# Side-chain changes in a minibinder against an actinomycete HEAT repeat protein

The starting design was an 84-residue minibinder directed at a HEAT repeat domain-containing protein from Actinomycetota. All structures and binding effects described here were computed, and none was measured.

Target sequence: MPAPGRRRPRRRGAGRLLPGPAGAGAGRRRPASALDWGGGRRGGARATQEDAVALFGLFGPPDVARLEAAGNIDGLVRAAKYKKDAAVREAARRALEGFLDQLIQRLDTRNIVQLQTAREALCLIGAPARDRLIHILEVGHVHRRQDAAFVLGMMGDPEAVPSLSAAARHRDPLLRMLAVQALGKIGDRRAVETLRRALGDPETRVAREAYKALERMGAAGGGAR

Starting binder: MAEKQYLADFLKEFGVKFENKDVYFEVENGEVYFYDGDKEINYYEFKLILDDAVDPESEKKAEEIWNEFLKLAEEEIEKQEKEE

Modelled complex:
């Protein structure tokens, strides 16, 4: 079988990089429909089906501008992980910034699929998302602070350590525990004093998470000698 | 009438004995709801209960089982979408 990528590269905004129909205005998208008639029957469709599956990853880079215009956050997340081209990854990451408010709001969703996508997108955005989440951790409603602490731990950025350290002393025990977990995931030694204080937390779960975090950082230190 | 899916039943599939038989989740209209008896709990509370039940001293096994829970919830959402 000839090289599938031979047909032509696409630099321009070809959004869905499927091996789109070559040629004439295939406006009858029905896409699939326009080709149903005989396309699938020749050769038992074996090469065509295998070609479609194998070629999806080979048809060139994601069309970031088209994904952005469509509000296709899932597509932008995939484009931000496109291994073949750093410019595509950066363009996708920048496009995700335009959805920052929506992604933050989505952290309240009960749709677990949308929640996971929003968390991943926030991690990909990086510093702008980090800064918004730090603000929420400091001044937001308690449930929003819980969301922020969890995602800041996923991001692993040490910039959050001061705010997470303050959250580790909050009156809400779930928030304290999430903050302690996040500090452990970040692993910055500036959190060691906060984590050692958390060993005395009246909530057993908080104290246990603090101990686990200190062990991970090599600061559990058996010897108070 | 969403179907209750008990954490104890889920953990049993992994050889984990969990004594609180009142912790469950429900999937309704693409959304996941968590409960401990009659009390609704949030995502983080449910995850903590699961993590503690699996191994309070080890994150690796708890993370693996949590990922299996996420797959189960996603599958239930997809199943309900296909029904209507």
């Amino acid at each position: 079988m000839p090289a599938p990528g031979r047909r032509r590269p696409r630099r321009r905004g070809a959004g869905r990089l499927l091996p789109g129909p070559a040629g004439a205005g295939a406006g009858r998208r029905r896409p699939a429909s326009a080709l149903d008639w005989g396309g699938g029957r020749r050769g038992g469709a074996r090469a065509t089906q295998e070609d479609a599956v194998a070629l999806f990853g080979l048809f060139g880079p994601p069309d970031v501008a088209r994904l952005e215009a469509a509000g296709n956050i899932d597509g932008l997340v995939r484009a931000a992980k496109y291994k073949k081209d750093a410019a595509v990854r950066e363009a996708a990451r920048r496009a995700l910034e335009g959805f920052l408010d929506q992604l933050i709001q989505r952290l309240d969703t009960r749709n677990i699929v949308q929640l996971q996508t929003a968390r991943e997108a926030l991690c990909l955005i990086g510093a702008p998302a980090r800064d918004r989440l730090i603000h929420i951790l400091e001044v937001g409603h308690v449930h929003r602070r819980q969301d922020a602490a969890f995602v800041l731990g996923m991001m692993g950025d040490p910039e959050a350590v001061p705010s997470l350290s303050a959250a580790a002393r909050h009156r809400d025990p779930l928030l304290r525990m999430l903050a302690v977990q996040a500090l452990g995931k970040i692993g910055d030694r500036r959190a060691v004093e906060t984590l050692r204080r958390a060993l005395g937390d009246p909530e057993t779960r908080v104290a246990r998470e603090a101990y686990k975090a200190l062990e991970r950082m090599g600061a559990a230190g058996g010897g108070a000698r | 009438m969403a179907e209750k899916q008990y954490l104890a039943d889920f953990l049993k599939e992994f050889g984990v004995k969990f004594e609180n038989k009142d912790v469950y989740f429900e999937v309704e209209n693409g959304e996941v709801y968590f409960y401990d008896g009659d009390k609704e709990i949030n995502y983080y509370e449910f995850k903590l209960i699961l993590d503690d039940a699996v191994d309070p001293e080890s994150e690796k096994k708890a993370e693996e089982i949590w990922n299996e829970f996420l797959k189960l919830a996603e599958e239930e959402i997809e199943k309900q979408e296909k029904e209507e």

The binder's second strand paired with a target loop through backbone hydrogen bonds between its Val32 and the target's Arg110. Its second helix set Tyr43 against the target's Ile112, Leu115 and Arg119, and Tyr44 among the target's Gln146, Asp147, Phe150, Leu174 and Leu178. Further along, the binder's Asp52 formed salt bridges with the target's Arg205 and Arg208, and its Glu59 with Arg216. Each mutant was made from, and compared with, the best design so far, termed the incumbent.

1. Swapping in E74A and E84Q gave a stronger predicted binder. In the third helix, Glu74 had packed against the target's Val113, which alanine only grazed in the shifted pose. Removing a carboxylate from beside a nonpolar side chain may have helped, although the two changes were not tested separately. The terminal position 84 made no steady contact in either form. This mutant became the incumbent.

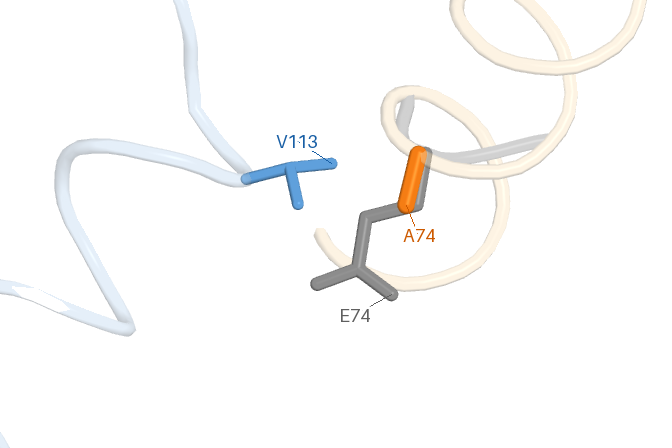
E74A beside the target's Val113, with the old side chain gray, the new one orange and target residues blue. Throughout, dashed lines are the polar contacts of just the one model drawn; some don't hold up in repeat predictions, and the text doesn't count them.

2. The finding for E28H with Y33W was that predicted binding held steady. Position 28, in the first strand, had no lasting contact before or after. In the second strand, tryptophan lay against the target's Arg110 as tyrosine had, suggesting that either aromatic ring suited the arginine. The incumbent was retained.

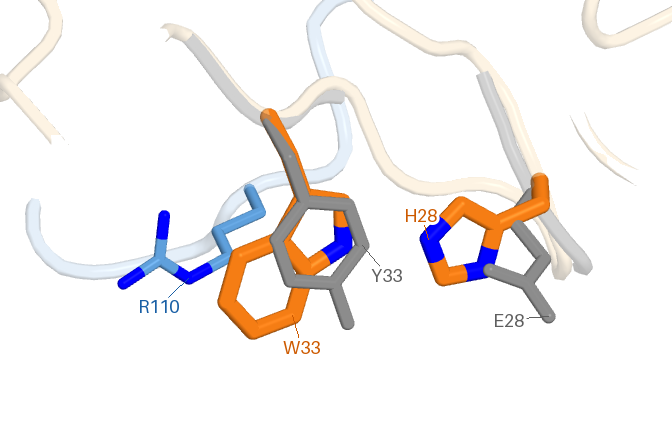
Y33W and E28H, shown with the target's Arg110.

3. E40W with I77F probably brought a large loss of affinity, according to the prediction. Replacing the loop residue Glu40 removed its salt bridge to the target's Arg110, and tryptophan found no steady partner. In the third helix, Phe77 packed on the target's Asn111, which isoleucine had only brushed, while the binder's Gly30 lost its backbone hydrogen bond to that asparagine. Either disturbance of this target loop could have been costly, and both changes were discarded.

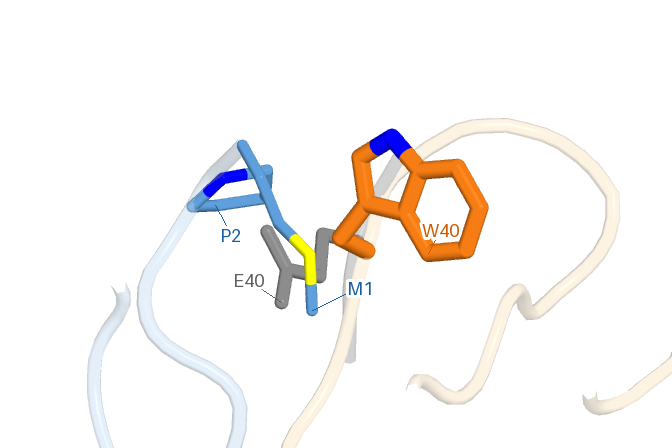
E40W, shown with the target's Met1 and Pro2.

4. When the binder took on E28W and Y44M, its modelled engagement was severely impaired. Position 28 again made no steady contact. Methionine kept much of Tyr44's packing but lost the target's Leu174 and, lacking a hydroxyl, the hydrogen bonds to Arg119 and Asp147. The binder's Asn42 also lost its hydrogen bond to the target's Gln146. The site therefore seemed to need polar bonding as well as nonpolar bulk, and the incumbent stood.

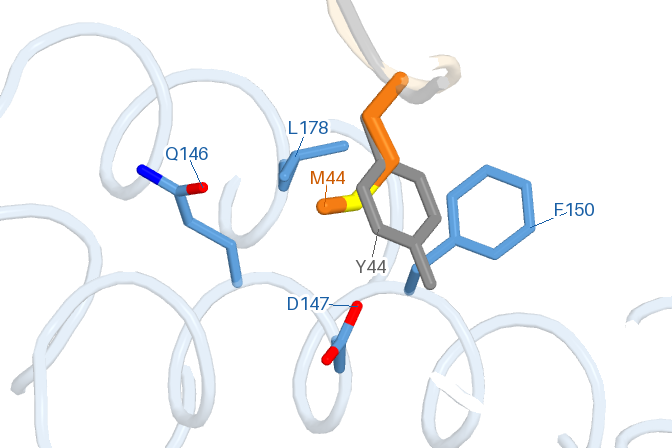
Y44M among the target's Gln146, Asp147, Phe150 and Leu178.

5. With L48A and E78Y, predicted binding improved over the incumbent. In the second helix, Ala48 kept leucine's contact with the target's Met177 and also reached Arg205. In the third, Tyr78 packed on the target's Gly27 and Val113, where glutamate had made no steady contact. The binder's Asp52 regained a salt bridge to the target's Arg205, and its Glu59 again packed on Lys212. The smaller residue may have let the helix settle closer, but the gain could not be assigned to one change. Both were carried forward.

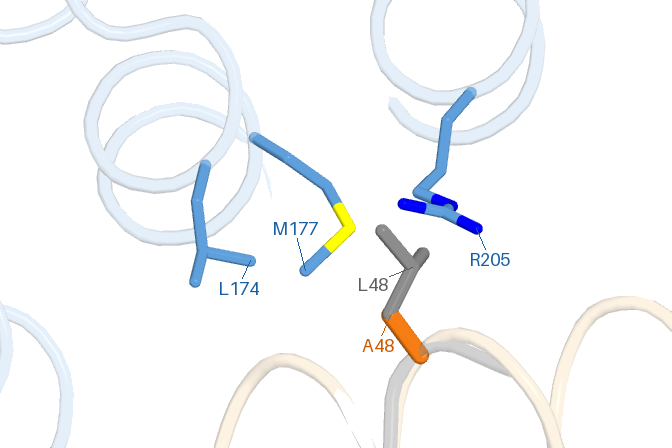
L48A near the target's Leu174, Met177 and Arg205.

6. F69L and E76I, both in the third helix, left the modelled binder holding the target about as before. Leucine lost Phe69's contact with the target's Ile112, but the binder's Ala73 took up packing there, perhaps in compensation. Position 76 stayed clear of the interface. A salt bridge that the incumbent had formed between its Glu28 and the target's Arg8 disappeared without evident cost. Neither change was kept.

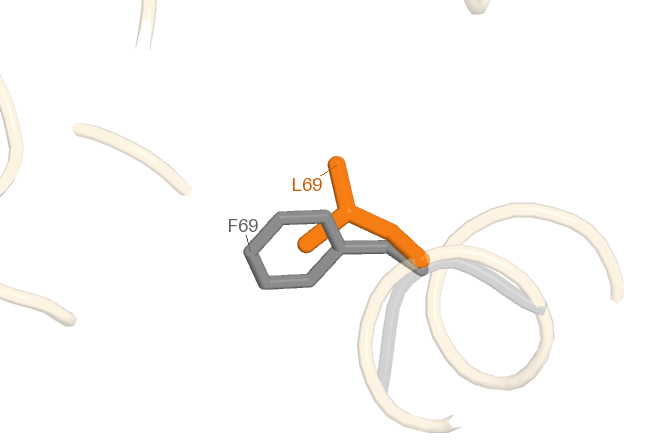
F69L, with no target residue close enough to be drawn.

7. Introducing F34E and I77F produced a weaker predicted binder. Phe34, in the second strand, had only grazed the target's Ile112, and glutamate made no steady contact. Phe77 packed on the target's Asn111 and Val113, but the binder lost the hydrogen bonds from Gly30 to Asn111 and from Tyr44 to Arg119, along with Phe69's packing on Ile112. The Gly30 bond had now failed in both Phe77 mutants, suggesting that the ring crowded the target loop. The incumbent remained.

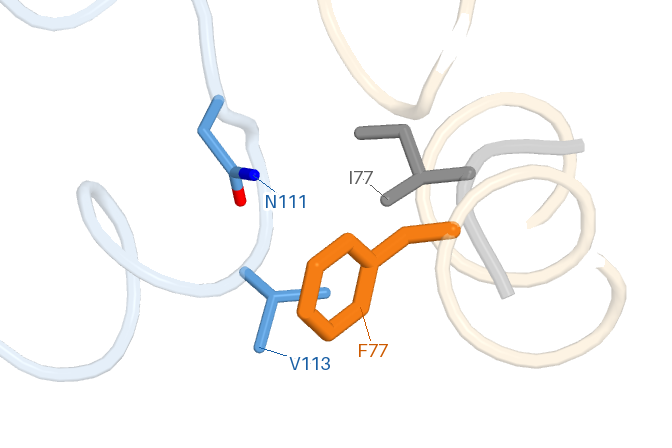
I77F against the target's Asn111 and Val113.

8. For E26K with E40D, the computed result was essentially unchanged binding. Aspartate preserved the salt bridge to the target's Arg110, so a shorter acid evidently sufficed. The charge reversal in the first strand removed Glu26's bridge to the target's Arg6, and the Glu28 bridge to Arg8 also lapsed, implying that these pairs contributed little. The mutant was not adopted.

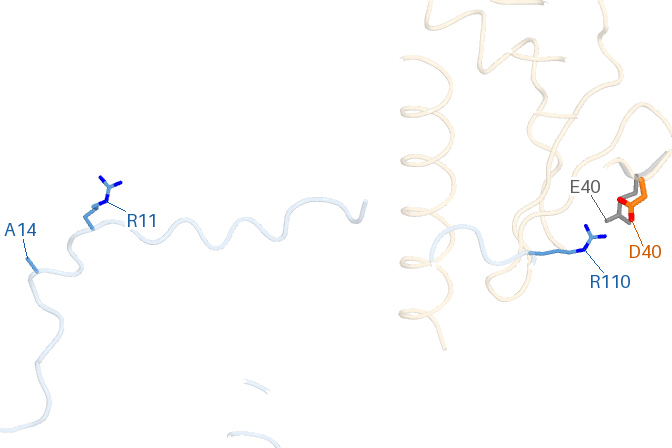
E40D with the target's Arg11, Ala14 and Arg110.

9. F34L with Y44I was predicted to lose much of its affinity. No reliable pose emerged, so the new contacts could not be read. Phe34 had been marginal to the interface, though it may have supported the fold. Isoleucine could supply neither Tyr44's ring nor its hydrogen bonds to the target's Arg119 and Asp147, making it the likelier cause, in keeping with the methionine mutant. Both changes were dropped.

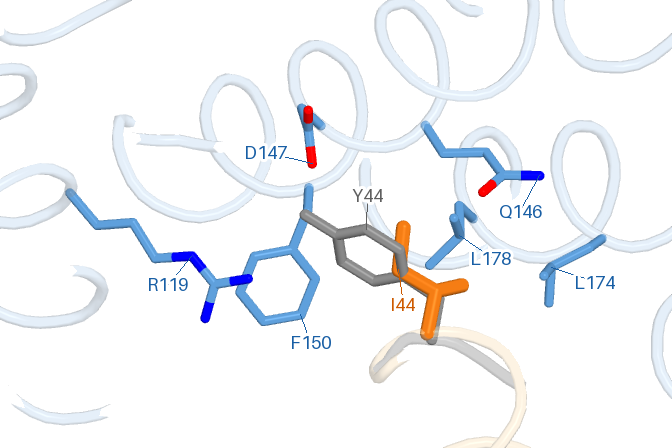
Y44I laid onto the incumbent's pose among the target's Arg119, Gln146, Asp147, Phe150, Leu174 and Leu178.

10. On taking up Y43E and D51F in the second helix, the binder preserved its predicted engagement. Glutamate traded Tyr43's packing on the target's Ile112, Leu115 and Arg119, and its hydrogen bond to that arginine, for a salt bridge to Arg119. This may have offset the lost ring, as may new packing of the binder's Leu70 on the target's Gln116. Asp51 had scarcely reached the target's Gln181, and phenylalanine found no steady partner. The incumbent was unchanged.

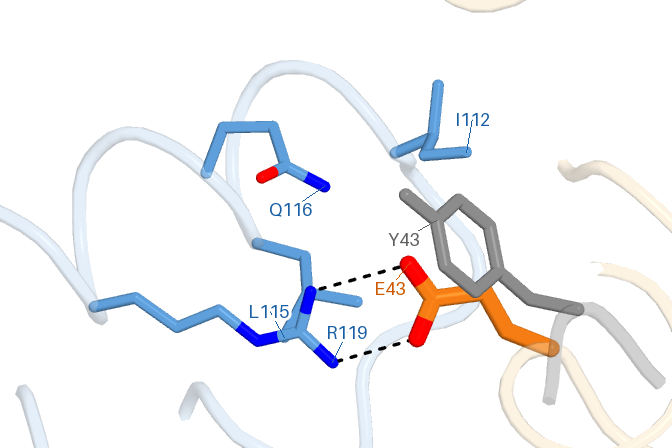
Y43E beside the target's Ile112, Leu115, Gln116 and Arg119.

11. With Y35F and I49A, computed binding stayed level with the incumbent. In the second strand, Tyr35's glancing contact with the target's Arg8 disappeared, while position 49 in the second helix only skimmed Arg205 in either form. Both positions appeared peripheral, and neither change was retained.

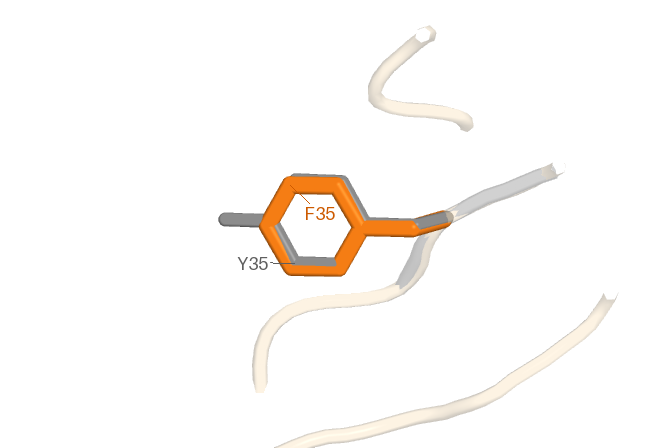
Y35F, with no target residue within drawing range.

12. E31W and F69Y made the modelled binder hold the target far less tightly. In the second strand, Trp31 kept Glu31's packing on the target's Arg110 and added Asp108, while Tyr69 lost contact with Ile112. The pose shifted, bringing the binder's Tyr43 and Tyr44 onto the target's Thr109 and breaking the Gly30 hydrogen bond to Asn111. Since Leu69 had relinquished Ile112 without evident harm, tryptophan's bulk was a plausible cause, although a poorly accommodated hydroxyl at 69 remained possible. The mutant was set aside.

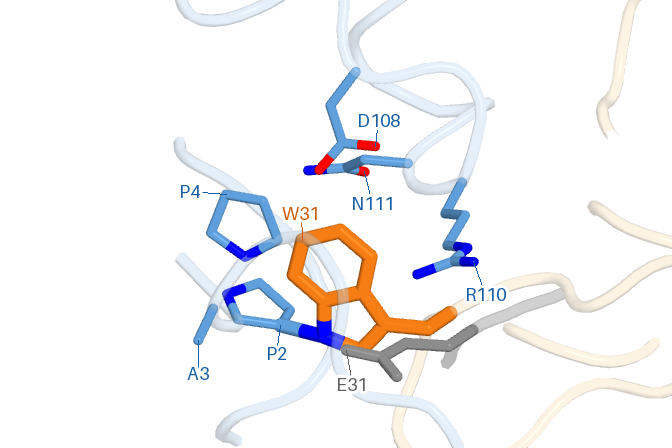
E31W near the target's Asp108, Arg110, Asn111 and residues Pro2 to Pro4.

13. Substituting E31A and Y78L yielded an about equally good binder in the prediction. Ala31 still packed on the target's Arg110, so the acid appeared dispensable. Leu78 exchanged tyrosine's contacts with the target's Gly27 and Val113 for one with its Leu35, suggesting that this position did not require a ring. The incumbent was kept.

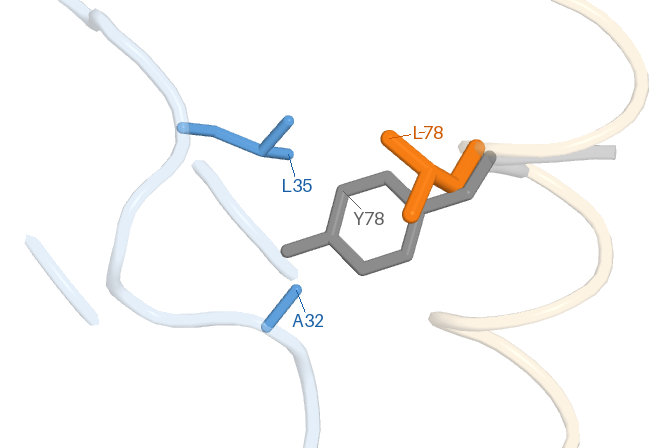
Y78L with the target's Ala32 and Leu35.

14. The outcome for Y43R with E45Y was a sharp deterioration in predicted binding, in a different pose. Arg43 formed a salt bridge with the target's Asp147 and a hydrogen bond to its Leu107 backbone, but placed a positive charge close to Arg119. Tyr45, also in the second helix, packed on the target's Leu174, Met177 and Arg205 at the expense of Glu45's salt bridge to Arg205. Both changes made the binder more positive opposite target arginines, which may explain the result. Neither was carried forward.

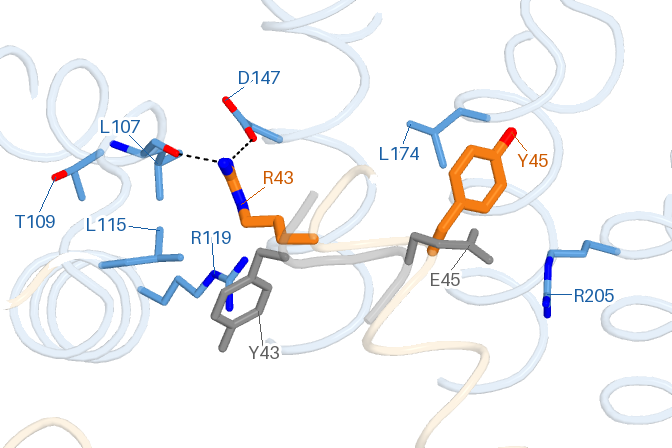
Y43R and E45Y among target residues including Leu107, Arg119, Asp147, Leu174 and Arg205.

15. The prediction for K47N with E59M pointed to a large loss of affinity, again in a different pose. In the second helix, Lys47 had packed on the target's Phe150, which the shorter asparagine only grazed. In the third, Met59 kept the packing on the target's Lys212 but could not form Glu59's salt bridge to Arg216. Either loss might have unseated the binder, and the incumbent stood.

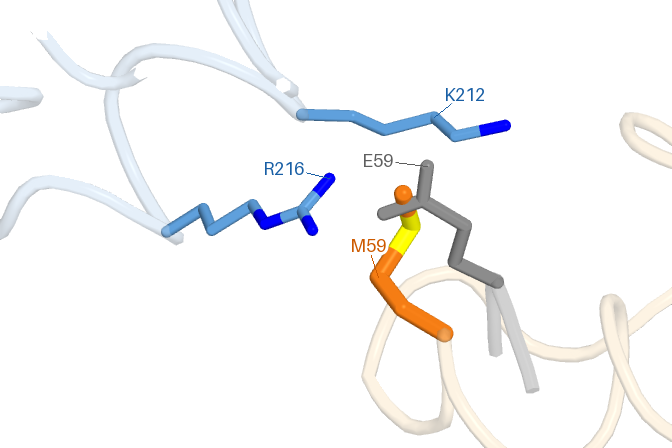
E59M beside the target's Lys212 and Arg216.

The best design overall was the fifth mutant, carrying L48A, E74A, E78Y and E84Q. It was predicted to bind better than the starting design, with a confidently modelled interface.

Final binder: MAEKQYLADFLKEFGVKFENKDVYFEVENGEVYFYDGDKEINYYEFKAILDDAVDPESEKKAEEIWNEFLKLAAEEIYKQEKEQ

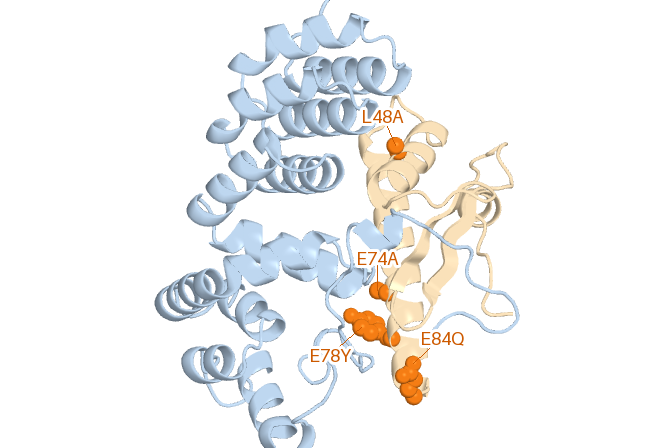
The final complex, with the target pale blue, the binder pale orange and side chains differing from the start as orange spheres.

Because changes came in pairs, the preferences at individual positions remained inferences. The predictions favored a binder that kept Tyr44, whose ring and hydroxyl suited the mixed site around the target's Arg119, Asp147 and Phe150, and kept the backbone bonds from Gly30 and Val32 to the target's Asn111 and Arg110. They favored acids at binder positions 40, 45, 52 and 59 opposite the target's arginines, tyrosine or glutamate at 43, and the long lysine at 47. Alanine at 48 and 74, and tyrosine or leucine at 78, were also compatible with the best predicted binding. They disfavored aliphatic replacements at 44, positive charge at 43, and large rings at 31, 40 or 77 beside the target's Arg110 loop.